The target is a YlxR domain-containing protein from Corynebacterium.

Target sequence: MDSVLGHEHSDIRIRTCIAHRHRKPDVDLLRIVAEPHPAGLDHGYIATPDPQRRKPGRGAWLTPNLESLDLAEKRRAFHRAFKVSGQLDTGLVRDYLHLCEGSRGGPREPRRTEH

Starting minibinder sequence: PTLEEIYKKLKEVFDEEELTPEQRETFFMMLFAINDFLNLFKNEPEEREFIFEEFYEFFKELLEDYGEALSPEQRELLIMVIELIKEYQ

All structures and binding outcomes here are computer predictions, not measurements.

The first mutant combines Glu44→Trp and Leu62→Ile in the binder. Loop residue Glu44 forms a salt bridge with target Arg75, while Leu62, in helix 3, grazes target Lys83. The pair is predicted to be harmful relative to the starting design. No reliable binding pose emerges; losing the salt bridge may contribute, but the two effects cannot be separated.

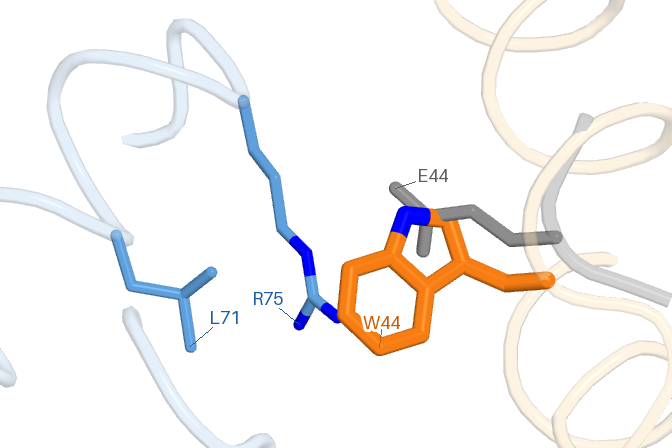
Glu44→Trp near target Leu71 and Arg75, with the old side chain gray, the new one orange and target residues blue. In every panel, a dashed line is a polar contact in that particular model; the description keeps to bonds found in a majority of the models.

Phe55→Tyr adds a hydroxyl to a helix 3 ring that rests against target Arg80. This mutation is predicted to be very harmful. The binder's placement becomes uncertain, perhaps because this interface accommodates the polar group poorly.

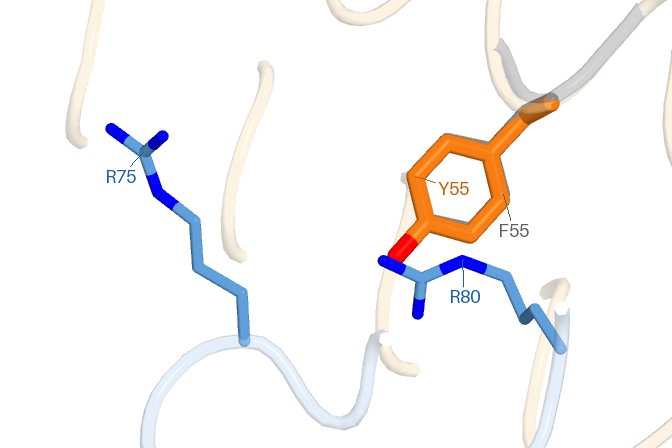
Phe55→Tyr, overlaid on the earlier pose, with target Arg75 and Arg80.

In helix 2, Met29→Arg replaces a side chain lying against target Lys83 and Val84. The prediction is that it is severely harmful. No convincing complex forms, plausibly because a positive charge now sits beside the target's lysine where a nonpolar contact had been.

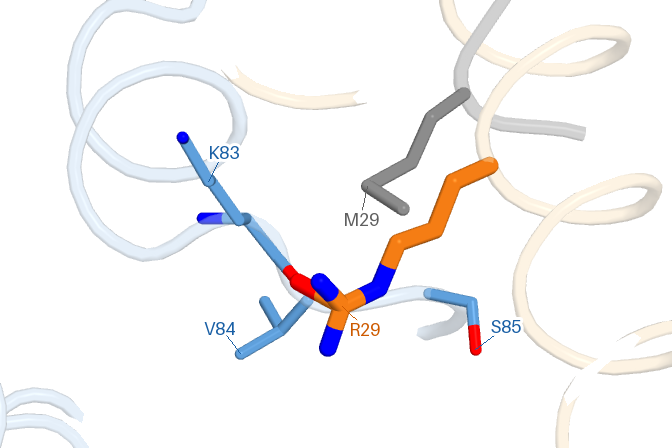
Met29→Arg beside target Lys83, Val84 and Ser85.

Met29→Ile changes the same methionine, together with Ala33→His at a helix 2 position lacking steady target contact. Predicted to be very helpful, the pair gives the best design so far. Ile29 only brushes target Lys83, Val84 and Ser85, but His33 packs against target His79 and Arg80 and hydrogen-bonds to the Val84 backbone. Binder Phe32 gains contact with target His79 and Ser85, although salt bridges from binder Asp36 to target Arg80 and binder Glu44 to target Arg75 disappear. The histidine's contacts suggest a reason for the gain, but this mutant alone cannot apportion credit.

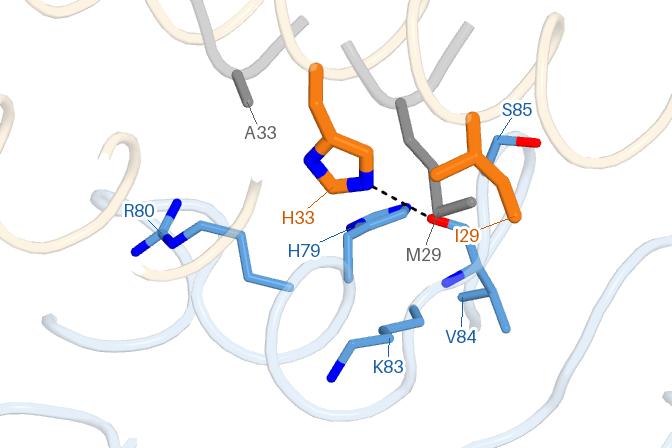
Met29→Ile and Ala33→His with target His79, Arg80, Lys83, Val84 and Ser85.

His33→Gly removes the ring that meets target His79, Arg80 and Val84. Against the new best design, it is predicted to be harmful. Glycine makes no lasting contact, and binder Phe32 loses target His79 and Ser85. The two salt bridges return without compensating, which suggests that the histidine both grips the target and supports its neighbor's packing.

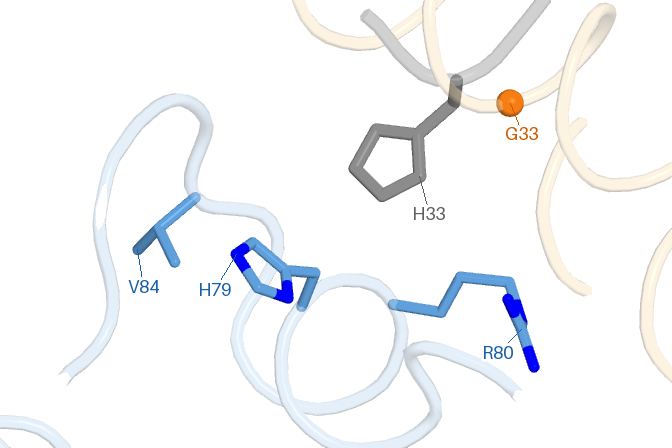
His33→Gly facing target His79, Arg80 and Val84.

His33→Leu offers the same target residues a nonpolar side chain instead, and is predicted to be very harmful. The binder has no dependable pose. Leucine cannot make the histidine's hydrogen bond, and since glycine costs less, its branched bulk may also fit poorly.

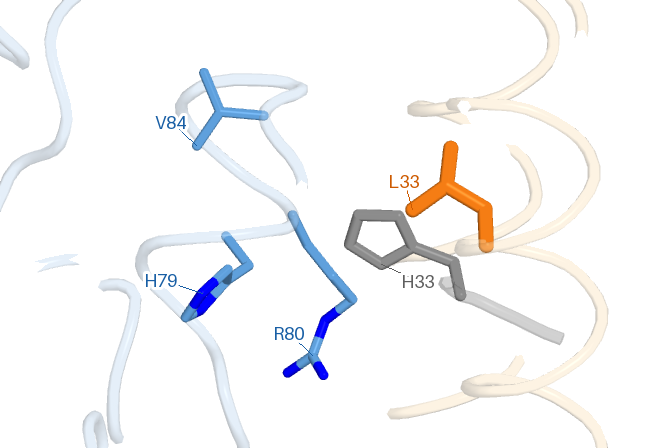
His33→Leu facing target His79, Arg80 and Val84.

Phe58→Arg and Leu62→Asn alter helix 3, where Phe58 lies against target Arg80 and Lys83 and Leu62 skims that lysine. Together they are predicted to be highly harmful. The bound arrangement is unresolved. Repulsion from the basic target residues is a possible cause, as is the loss of two hydrophobic side chains.

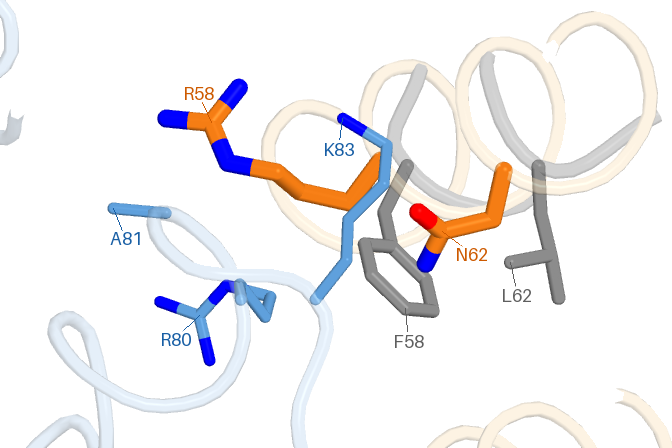
Phe58→Arg and Leu62→Asn, overlaid on the earlier pose, with target Arg80, Ala81 and Lys83.

Glu44→Asp and Glu47→Arg change the binder loop. In the best design so far, both glutamates form salt bridges with target Lys74, and Glu47 also pairs with target Arg75. The combination is predicted to be very harmful. It yields no trustworthy pose, probably because shortening one acid and reversing the other's charge spoils the match to this positive patch.

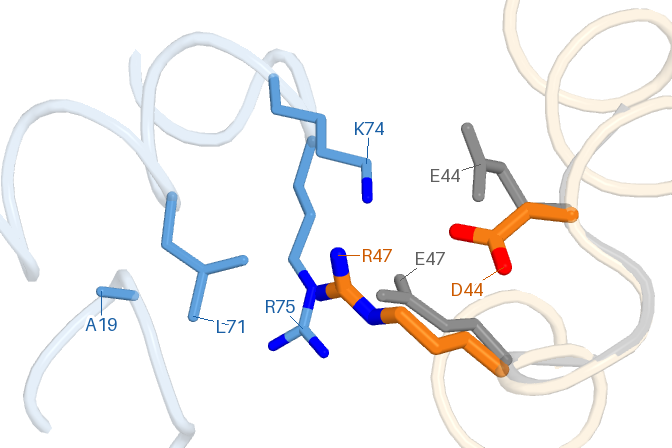
Glu44→Asp and Glu47→Arg, overlaid on the earlier pose, with target Ala19, Leu71, Lys74 and Arg75.

Phe55→Glu exchanges the ring on target Arg80 for an acid. A strongly harmful effect is predicted. Glu55 does form a salt bridge with that arginine, so charge pairing apparently cannot replace the broad contact of an aromatic ring here.

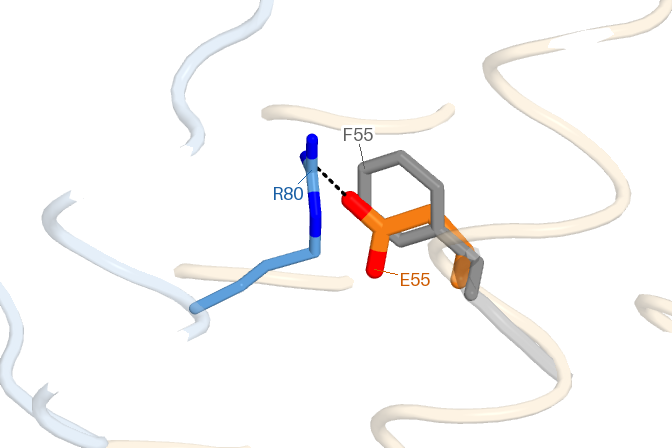
Phe55→Glu beside target Arg80.

Asp65→Glu lengthens a helix 3 acid that forms salt bridges with target Arg58 and Lys83. The mutation is predicted to be helpful and is carried forward. Glu65 keeps only the bridge to Arg58. Its extra reach may improve that pairing, though the contacts alone do not explain the gain.

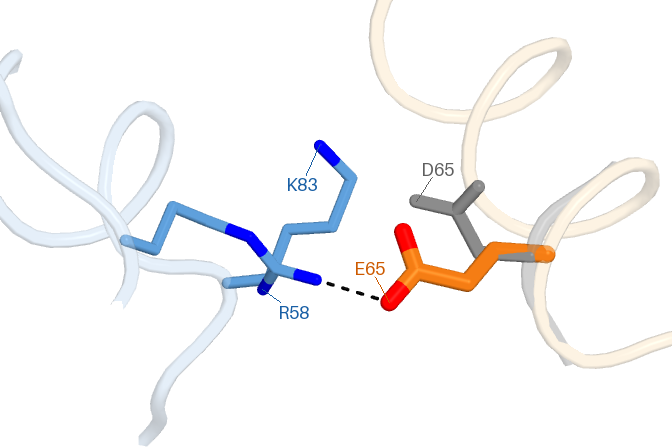
Asp65→Glu with target Arg58 and Lys83.

Another mutant joins Asp36→Met in helix 2 with Phe50→Val in helix 3. Asp36 packs and pairs its charge with target Arg76, while Phe50 leans on target Arg21 and Arg75. These mutations are predicted to be very harmful. The binder cannot be placed reliably, which could reflect the missing charge, the missing ring or both.

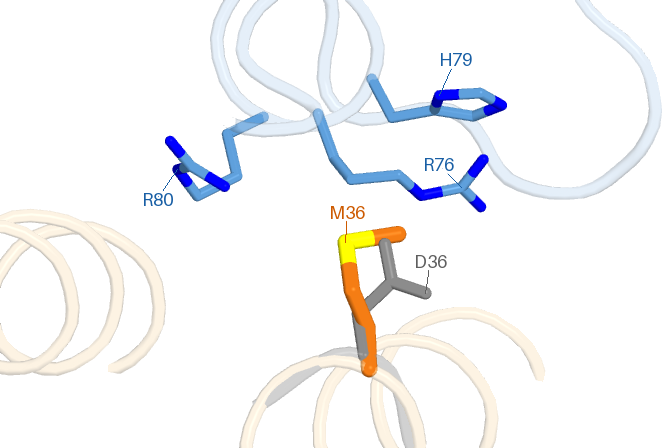
Asp36→Met, overlaid on the earlier pose, with target Arg76, His79 and Arg80.

Ile29→Gly deletes a side chain that now nestles against target Lys83 and Val84. It is predicted to be severely harmful, leaving no well-defined complex. As with arginine here, lost nonpolar packing is a likely cause, and glycine may also loosen helix 2.

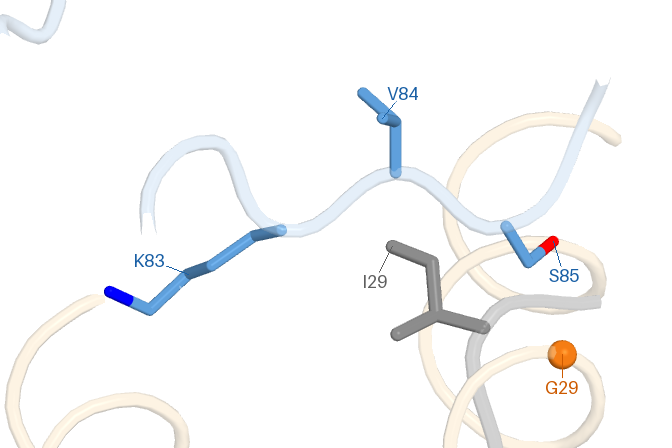
Ile29→Gly beside target Lys83, Val84 and Ser85.

Leu40→Trp enlarges a helix 2 residue that lightly touches target Lys74, Arg75, Arg76 and Arg80, while Phe58→Tyr modifies the ring on target Arg80 and Lys83. The predicted effect is very harmful. Trp40 settles against Arg75 and Tyr58 keeps both partners, but binder Phe32 loses target Gly86 and binder Glu47 loses its bridge to target Lys74. Added bulk may shift the interface, although these modest changes hardly explain so large a penalty.

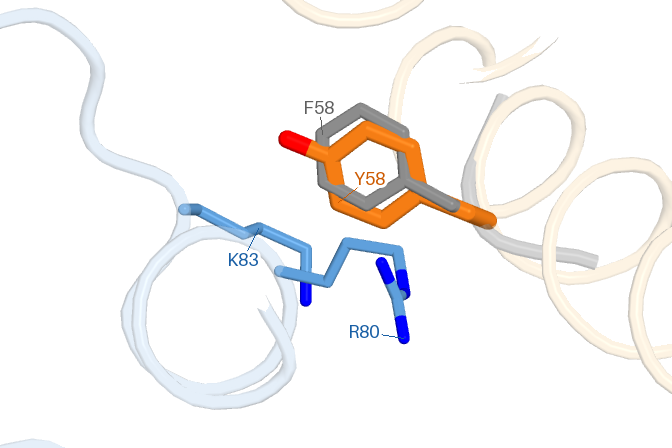
Phe58→Tyr with target Arg80 and Lys83.

Phe28→Lys replaces a helix 2 ring that by now only grazes target Ser85. This change is predicted to be helpful and joins the best design so far. Lys28 makes the same marginal contact, so the interface offers no clear explanation; a polar residue may simply suit this edge position.

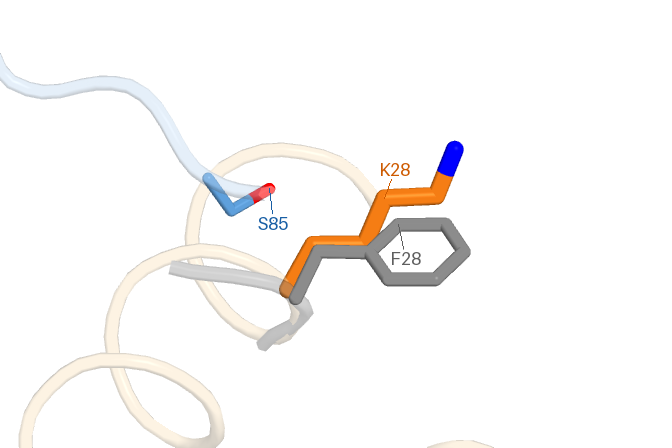
Phe28→Lys near target Ser85.

Phe55→Tyr is tested in this updated background, where the phenylalanine still rests on target Arg80. Here it is predicted to be harmless, with no real gain, and is not retained. Tyr55 preserves the packing and hydrogen-bonds to Arg80, while binder Asp36 stops packing against target Arg76. The contrast with the starting design suggests that tolerance of the hydroxyl depends on the rest of the binder.

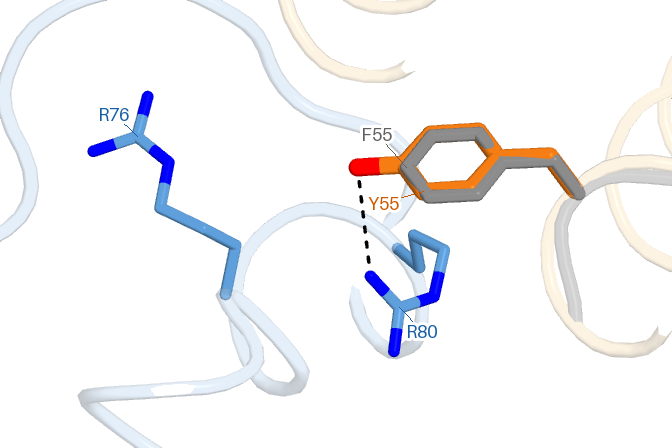
Phe55→Tyr with target Arg76 and Arg80.

In helix 3, Glu61→Phe replaces an acid paired with target Lys83. The swap is predicted to be highly harmful. Phe61 packs against the lysine but cannot balance its charge, and target Arg58 loses both its salt bridge to binder Glu65 and its hydrogen bond to binder Tyr66. The acid may therefore help position this whole stretch of helix.

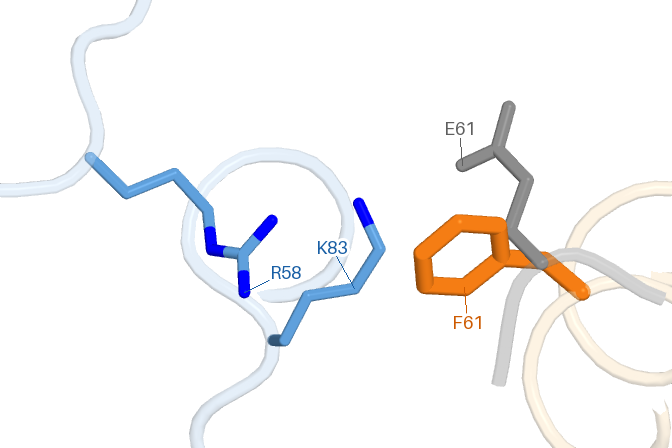
Glu61→Phe with target Arg58 and Lys83.

Phe50→Ile and Tyr66→Arg remove two helix 3 rings, the former lying against target Arg21 and Arg75 and the latter hydrogen-bonded to target Arg58. The pair is predicted to be harmful. Neither replacement holds a steady target contact. Isoleucine may lack the reach, and arginine may be repelled by the target's Arg58, but their shares are unknown.

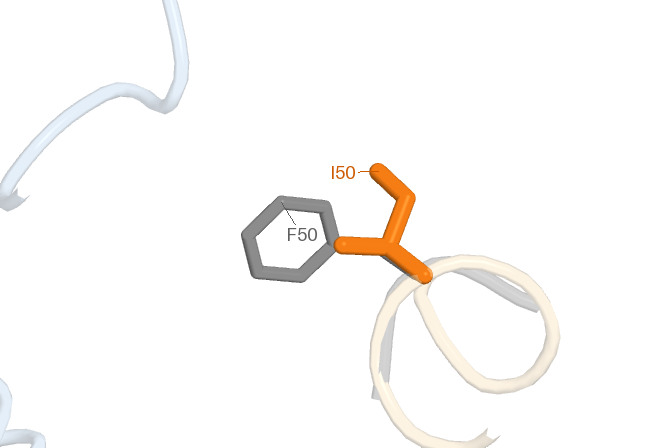
Phe50→Ile, with the old binder overlaid on the new pose and no target residue close enough to draw.

The best design overall carries Phe28→Lys, Met29→Ile, Ala33→His and Asp65→Glu. It ranks far above the start in predicted binding, and its interface is modelled with confidence.

Final sequence: PTLEEIYKKLKEVFDEEELTPEQRETFKIMLFHINDFLNLFKNEPEEREFIFEEFYEFFKELLEEYGEALSPEQRELLIMVIELIKEYQ

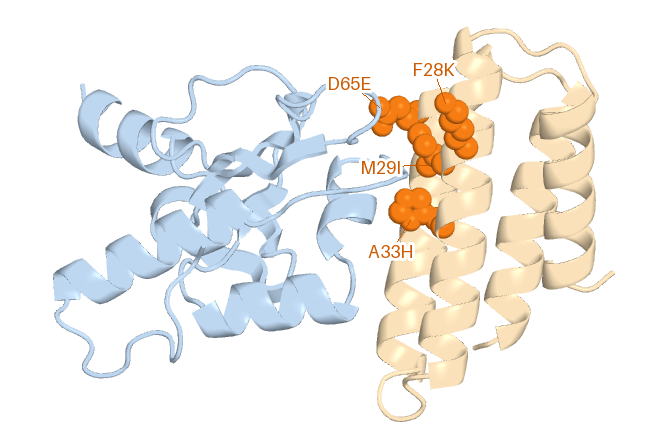
The final complex, with the target pale blue, the binder pale orange and side chains that differ from the start as orange spheres.

The predictions favor a binder that meets this positively charged surface with both acids and aromatic rings. Binder Asp36, Glu47, Glu61 and Glu65 pair with target Arg76, Arg75, Lys83 and Arg58, respectively, and binder Glu54 bridges target Arg21 and Arg80. Binder Phe50 covers target Arg21 and Arg75, binder Phe55 and Phe58 lie against target Arg80, and binder Tyr66 hydrogen-bonds to target Arg58. Along helix 2, the favored arrangement has a nonpolar residue at position 29 against target Lys83 and Val84, Phe32 against target His79, Ser85 and Gly86, and a histidine at 33 that both packs and reaches the target backbone. Single mutations support the preferences at binder positions 29, 33, 55, 61 and 65, and lysine at peripheral position 28; the others rest on paired mutations or modelled contacts alone.

The predictions disfavor arginine facing the target's basic residues, glycine at binder position 29 or 33, and leucine at 33. They also argue against treating rings and acids as interchangeable: position 55 does better with a ring and position 61 with an acid, although both face a positive target side chain.